# Fitting a minibinder to a DUF1993 protein

This site poses a problem of mixed chemistry: aliphatic and aromatic side chains lie among acidic and basic ones, spread over helices, strands and loops. A binder has to cover nonpolar surface without stripping water from polar groups that it cannot offer a partner.

The target is a DUF1993 domain-containing protein from Pseudomonadota: MSLTMHQAAIPALTRGLNSLSAILAKAAAHAEARNIDPQVFLQARLAPDMFPLLRQAQIACDLAKGCAARLAGQEVPSYADDEIGFDDLQARIAKTLALVAGVTPAQLEGSEDRAVTLKVRGEEITFSGLGYLRNFALPNFYFHLTTAYAILRHNGLELGKPDYLGGAPASLAE

The starting design is a 77-residue minibinder: GVKTEEELIAAEEEIEMLRDILRKMYSKGARTSKDLRIRRLRQRLIARHKALIEQSDAFEKENPEFGYGPDAPLFFN

Predicted structure:
């Protein structure tokens, strides 16, 4: 029939989180194999005014978490930004995946018209659910996924487009 | 706890100190250490780090003029 909000949002978020997990696992293995301090990668950034890899991963998780919860009309749970190492980030991704994957089609029924409000320094920005998903949540999620990929690729990891797109080739058709 | 701007500043300074210590401990394999003294120290530092972050977040939620709010990083690079 028609595309549902669940079909538009949830598979994209879970695929991206799984890709992020796989990319970070490669980074951890790369560091270990070469006796490189993992903090070299976790604190690397593309530019002095951009967030390091660790923050890129945290924000990607927060975007996925926030998207799933807000579209479902639920309060967004708070995850403290207390990760130090790669294993800590994997735990955050796993927790985020559990929340995102647990959102059902029924919970997102009607969410295209649901008001979504974000607050920054006391200012409010209000979206429709569709506008939030299309214009803010997904592009922003991909921005931070791509930035995490780019930091690692720039620092010598053997990553390519298949790592970013995620999954087996057949699963891309889903 | 963190109930004033001065306490927030002090907590943020301690958070950065704890992050530096924990990064060094993770780099030296302390995360997987079998030495009970090192494991207990690591656990205490992790707990203190988490508690300070939670207290700072709670203060900024109640006093938005001292922080950007939880959604602000979603707008940054």
């Amino acid at each position: 029939m028609s595309l549902t909000m669940h079909q538009a949002a949830i598979p994209a978020l879970t695929r991206g989180l799984n890709s992020l997990s796989a990319i970070l696992a490669k980074a951890a293995a790369h560091a270990e194999a070469r006796n490189i301090d993992p903090q070299v990668f976790l604190q690397a950034r593309l530019a002095p005014d951009m967030f390091p890899l660790l923050r890129q991963a945290q924000i990607a998780c927060d975007l996925a978490k926030g998207c799933a919860a807000r579209l479902a009309g639920q309060e967004v749970p708070s995850y403290a930004d207390d990760e130090i190492g790669f294993d800590d980030l994997q735990a955050r991704i796993a927790k985020t995946l559990a929340l995102v994957a647990g959102v059902t089609p029924a919970q997102l029924e009607g969410s295209e018209d649901r008001a979504v409000t974000l607050k920054v320094r006391g200012e409010e920005i209000t979206f429709s659910g569709l506008g939030y998903l299309r214009n803010f949540a997904l592009p922003n999620f991909y921005f931070h996924l791509t930035t995490a990929y780019a930091i690692l690729r720039h620092n010598g990891l053997e990553l390519g487009k298949p790592d970013y797109l995620g999954g087996a080739p057949a699963s891309l058709a889903e | 706890g963190v109930k004033t701007e001065e306490e927030l500043i002090a907590a943020e300074e301690e958070i950065e100190m704890l992050r530096d210590i924990l990064r060094k401990m993770y780099s030296k394999g302390a995360r997987t250490s079998k030495d009970l003294r090192i494991r207990r120290l690591r656990q205490r530092l992790i707990a203190r780090h988490k508690a300070l972050i939670e207290q700072s977040d709670a203060f900024e939620k109640e006093n938005p003029e001292f922080g950007y709010g939880p959604d602000a990083p979603l707008f940054f690079n």

None of these binders has been made or assayed, so all structures and binding effects are predictions. Each mutant is built on and compared with the reference, meaning the best design up to that point. The first reference is the starting design, which cannot be placed reliably on the target.

## F76R

Introducing F76R is predicted to lower binding. A loop position near the binder's C-terminus trades an aromatic ring for a flexible cation. Losing hydrophobic surface may be the cost, but neither version docks reliably enough to assign contacts.

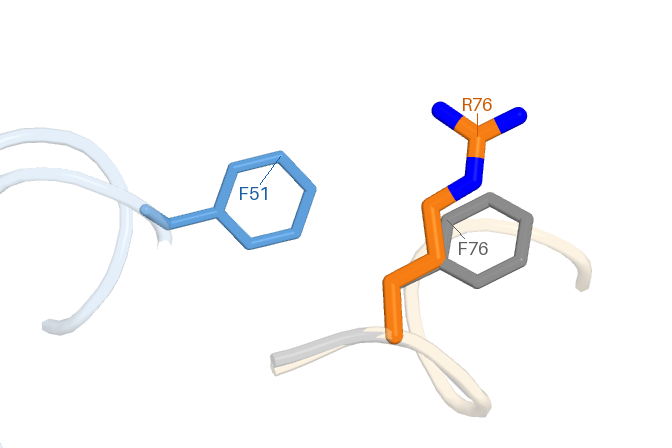
F76R near target F51, with the old side chain in gray, the new one in orange and the target in blue. Dashes in these pictures mark polar contacts in a single prediction; only those that persist from model to model count as bonds in the text.

## Y26R

The computed verdict on Y26R is that it destabilizes binding. Arginine replaces an aromatic residue in binder helix 1. The complex remains uncertain, so no particular interaction can be blamed.

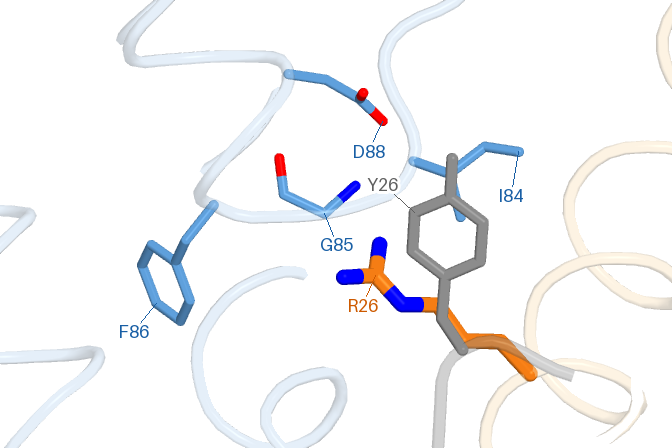
Y26R with target I84, G85, F86 and D88.

## F75W

After F75W, the modelled interface is plausibly less stable. Tryptophan keeps this helix 3 position aromatic but enlarges it. The indole might fit poorly, though there is still no dependable structure to check that against.

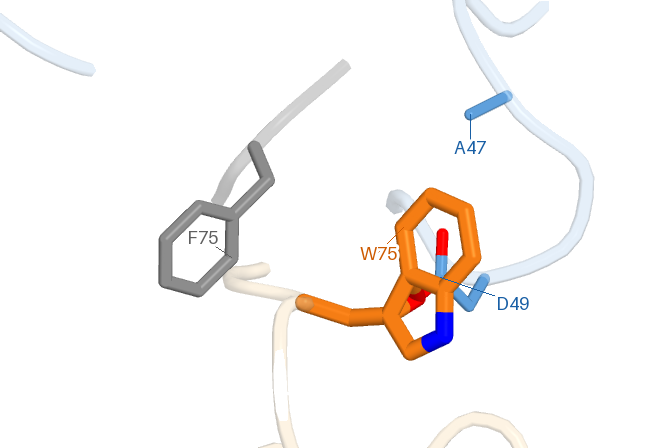
F75W near target A47 and D49, with the old binder superposed on the new pose.

## A72S

A72S is expected to weaken binding. Serine adds a hydroxyl to binder helix 3 and generally favors helices less than alanine does. That is only a possible explanation, since placement is unresolved for both. The starting design remains the reference.

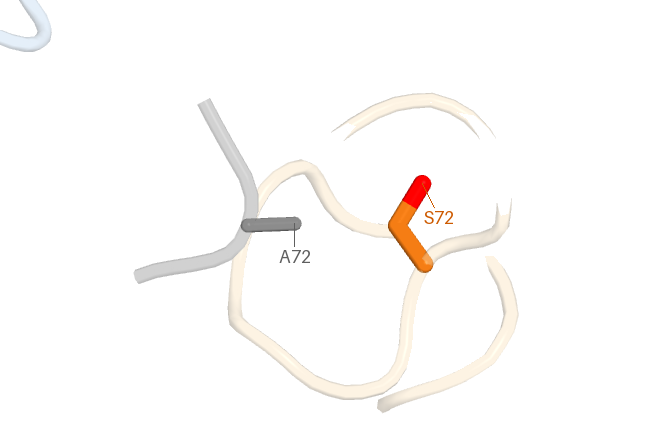
A72S, with the old binder superposed on the new pose and no target residue near enough to draw.

## R42Y

For R42Y, the prediction is strongly stabilizing for binding, and this mutant becomes the reference. The binder now has a well-defined position on the target, yet Y42, in its helix 2, only grazes target I84.

So light a contact does not explain so large a gain. Removing a charge or changing how the binder's own helices sit together could contribute.

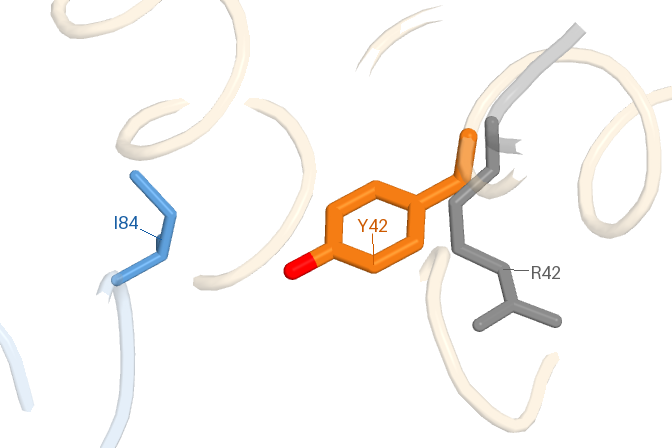
R42Y beside target I84.

## D71M

With D71M, the predicted interface looks less stable. In binder helix 3, D71 forms a salt bridge with target R70, hydrogen-bonds to the K119 backbone and rests against L118.

Methionine keeps the L118 contact and reaches target F136, but gives up both polar interactions, while binder F75 loses touch with L118. The added hydrophobic contact apparently cannot repay those losses, and D71 stays.

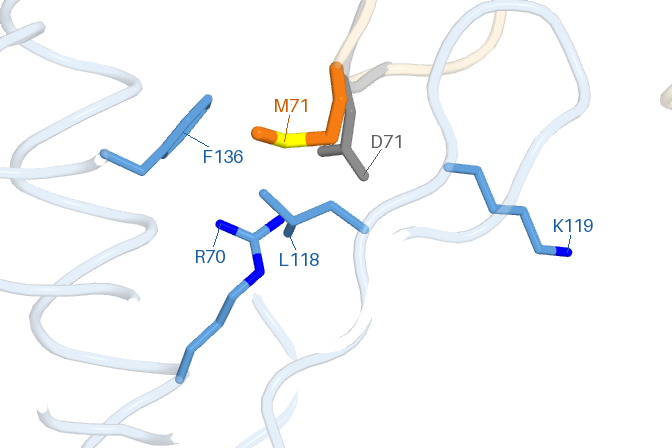
D71M with target R70, L118, K119 and F136.

## N77I

Introducing N77I is predicted to leave binding about the same. The binder's last residue lies against target M50 and uses its main chain to hydrogen-bond with the F51 backbone and with Q56. Isoleucine preserves all of this, which probably explains the tolerance. Its extra contact with target F143 brings no clear benefit, so N77 is kept.

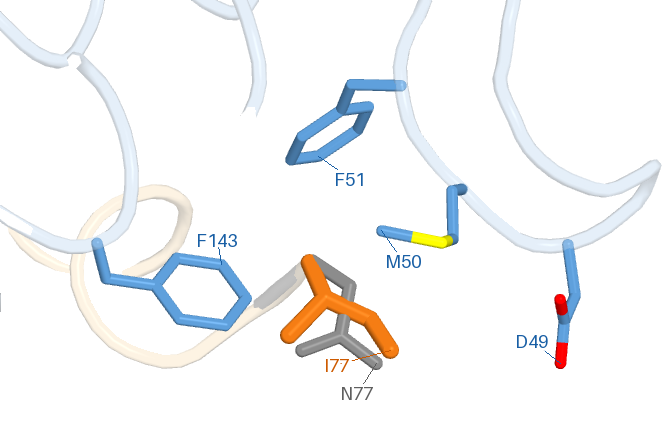
N77I with target D49, M50, F51 and F143.

## S27R

S27R comes out as strongly destabilizing for predicted binding. The small serine in binder helix 1 hydrogen-bonds to target D37. Arginine might seem a natural partner for that carboxylate, but the mutant no longer docks reliably. A likely reason is that a spacing suited to serine cannot accommodate so long a side chain.

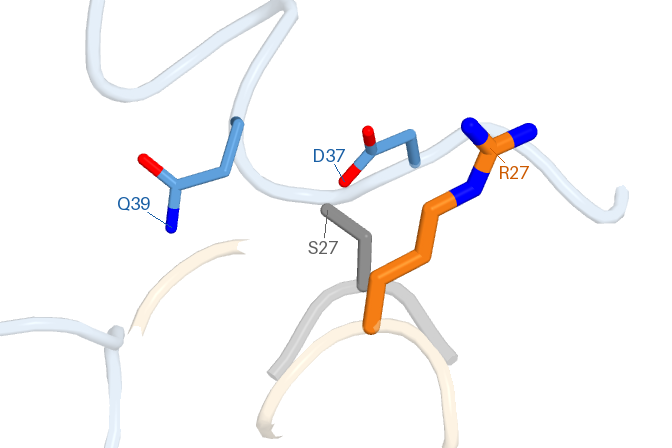
S27R beside target D37 and Q39.

## K50Y

The modelled interface after K50Y is plausibly far less stable. K50, in binder helix 2, lies along target D82 and forms a salt bridge with it. Tyrosine removes the charge and adds a rigid ring, either of which could be why the binder's placement becomes uncertain.

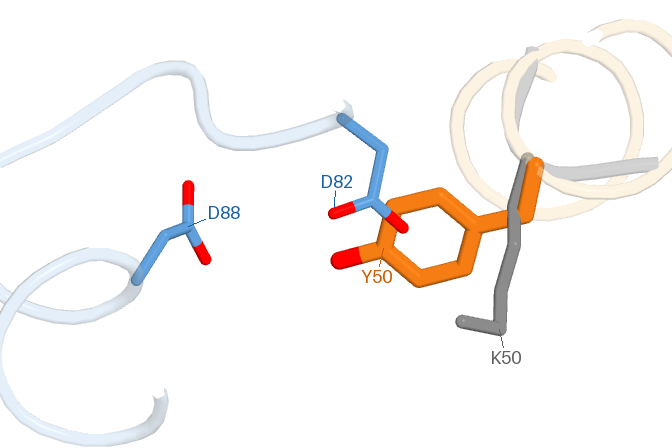
K50Y near target D82 and D88, with the mutant overlaid on the reference pose.

## I46K

I46K is expected to raise binding, and it joins R42Y in the reference. Isoleucine at this helix 2 position only brushes target I84, whereas lysine forms a salt bridge with target D88.

Binder K50 loses its own bridge to target D82 in the process. The trade seems worthwhile, perhaps because an underused hydrophobic residue becomes a cation facing an acidic patch.

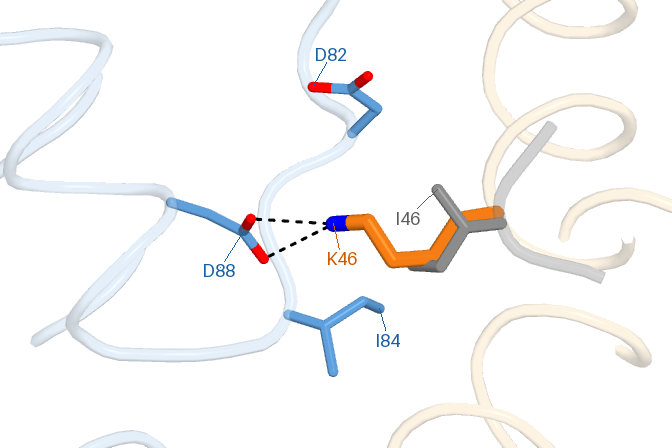
I46K with target D82, I84 and D88.

## R31E

The computed verdict on R31E is neutral for binding. Binder loop residue R31 contacts target D87 and pairs with its charge, while glutamate puts a negative charge near both D87 and D88. The contacts suggest a penalty and do not explain its absence, although solvent may screen the repulsion. R31 stays in the reference.

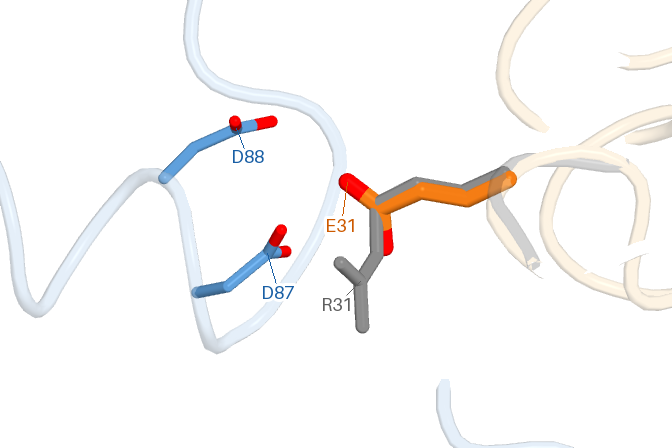
R31E beside target D87 and D88.

## L22I + Y68D + L74Q

After L22I + Y68D + L74Q, the predicted interface is plausibly more stable, and all three mutations carry forward. In binder helix 1, I22 sits against target I84 as leucine does. In the loop, D68 retains tyrosine's packing and main-chain hydrogen bond with target R121 and adds a salt bridge to it. In helix 3, Q74 preserves the contacts with target L63 and F136 and the hydrogen bond from its backbone to N140.

Elsewhere, binder D71 loses its bond to the target K119 backbone. The new charge pair is a tempting explanation for the gain, but no mutant isolates it.

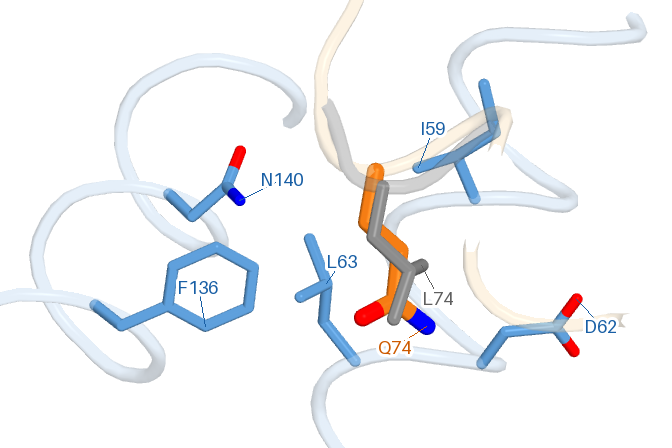
L74Q with target I59, D62, L63, F136 and N140.

## F75V

Introducing F75V is predicted to reduce binding. The binder's phenyl ring spans a hydrophobic cluster of target L118, V120, I125 and F136. Valine reaches only V120 and F136, and binder N77 also loses a contact it now makes with target F143.

Valine is probably too small here. Tryptophan also ranks worse, albeit in the poorly placed starting design, which suggests that phenylalanine is near the preferred size.

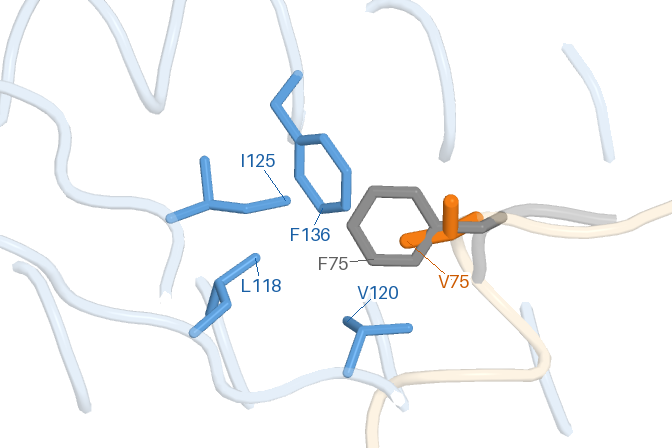
F75V with target L118, V120, I125 and F136.

## S27A

For S27A, the prediction is destabilizing for binding. Without the hydroxyl, the hydrogen bond to target D37 gives way to a marginal contact, and binder Y26 no longer rests on target Q39. Taken with S27R, this suggests that the position needs both small size and a hydrogen-bond donor.

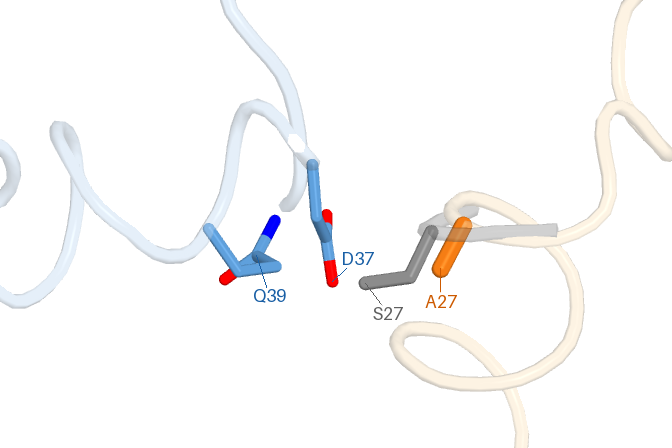
S27A beside target D37 and Q39.

## R23K + D68L + Q74N

With R23K + D68L + Q74N, the modelled interface looks far less stable. K23, in binder helix 1, keeps arginine's contacts with target Q39 and I84. L68, however, loses every interaction with target R121 and finds no lasting replacement. The shorter N74 leaves target L63, F136 and N140 for F51.

The binder's tail rearranges too: D71 loses its bridge to target R70, F75 leaves target L118 and V120, and F76 and N77 pick up target V120 and D49, respectively. That shift may explain the drop, but it cannot be pinned on one mutation.

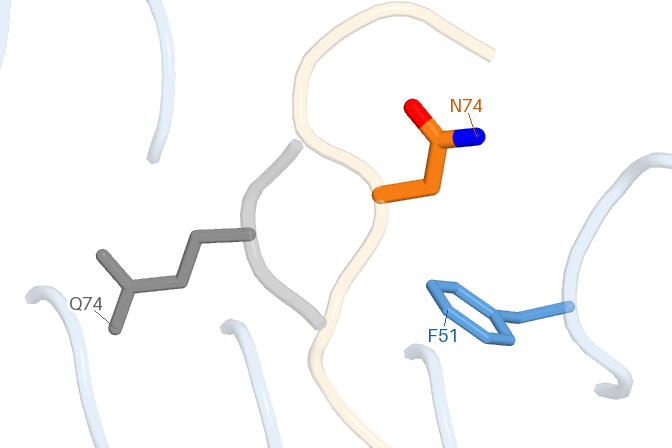
Q74N near target F51, with the old binder superposed on the new pose.

## I53N + K61R + Q74Y

I53N + K61R + Q74Y is expected to lower binding sharply. In binder helix 2, N53 keeps isoleucine's contact with target D82 but loses A80, and R61 trades lysine's salt bridge with target E75 for a glancing contact with S78. Y74 retains glutamine's interactions and adds a hydrogen bond to the target D62 backbone.

Binder K50 regains its bridge to target D82 at the expense of packing there, and D71 recovers its bond to target K119. Binder D68 loses its packing and main-chain bond with target R121. The losses appear to outweigh the new polar contacts, though each mutation's share is unknown.

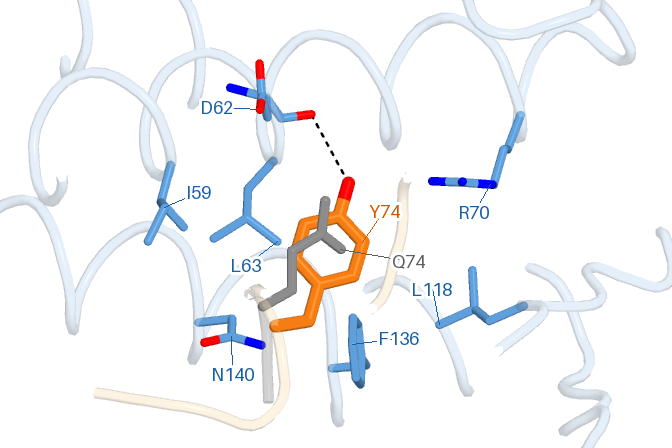
Q74Y with target I59, D62, L63, R70, L118, F136 and N140.

## F76Y

F76Y comes out as neutral for predicted binding. Either ring lies against target F51, and tyrosine adds a hydrogen bond to target R121. That bond may merely replace one to water, and the reference keeps F76.

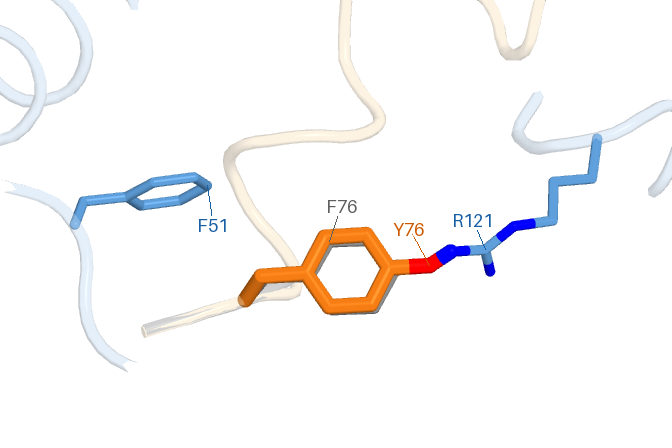
F76Y with target F51 and R121.

## The design with L22I + R42Y + I46K + Y68D + L74Q

The best design overall is: GVKTEEELIAAEEEIEMLRDIIRKMYSKGARTSKDLRIRRLYQRLKARHKALIEQSDAFEKENPEFGDGPDAPQFFN

Its predicted binding is far better than that of the start, and its interface is modelled with confidence.

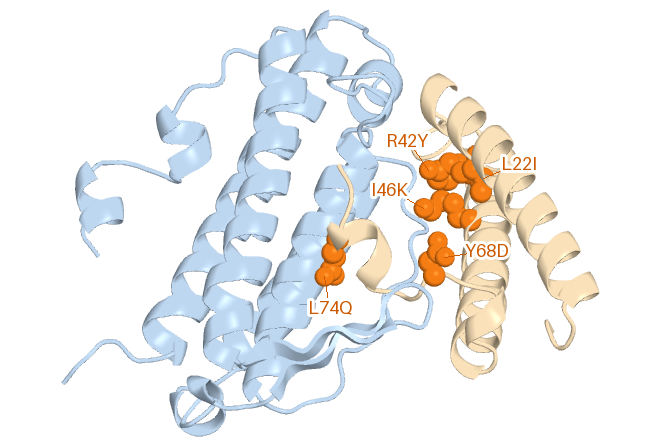
The final complex, with the target in pale blue, the binder in pale orange and side chains that differ from the start as orange spheres.

## What this target wants from a binder

Along binder helix 1, the predictions favor I22, R23 and an aromatic Y26 gathered around target I84, with a small hydrogen-bond donor at position 27 for target D37. In helix 2, they favor tyrosine over arginine at 42, despite its minimal contact, and lysines at 46 and 50 facing target D88 and D82. Binder I53 and K61 extend this face to target A80 and E75, though neither is tested alone.

Toward the C-terminus, the favored binder has carboxylates at 68 and 71 for target R121 and R70, leucine or glutamine at 74 against target L63 and F136, phenylalanine at 75 in the hydrophobic cluster, and an aromatic ring at 76 against target F51. Binder positions 31 and 77 tolerate the mutations tried.

The predictions argue against resizing S27 or F75, replacing Y26 or F76 with arginine, and giving up the charges of K50 or D71. They also caution against judging a mutation by one added contact, since neighboring residues may lose theirs.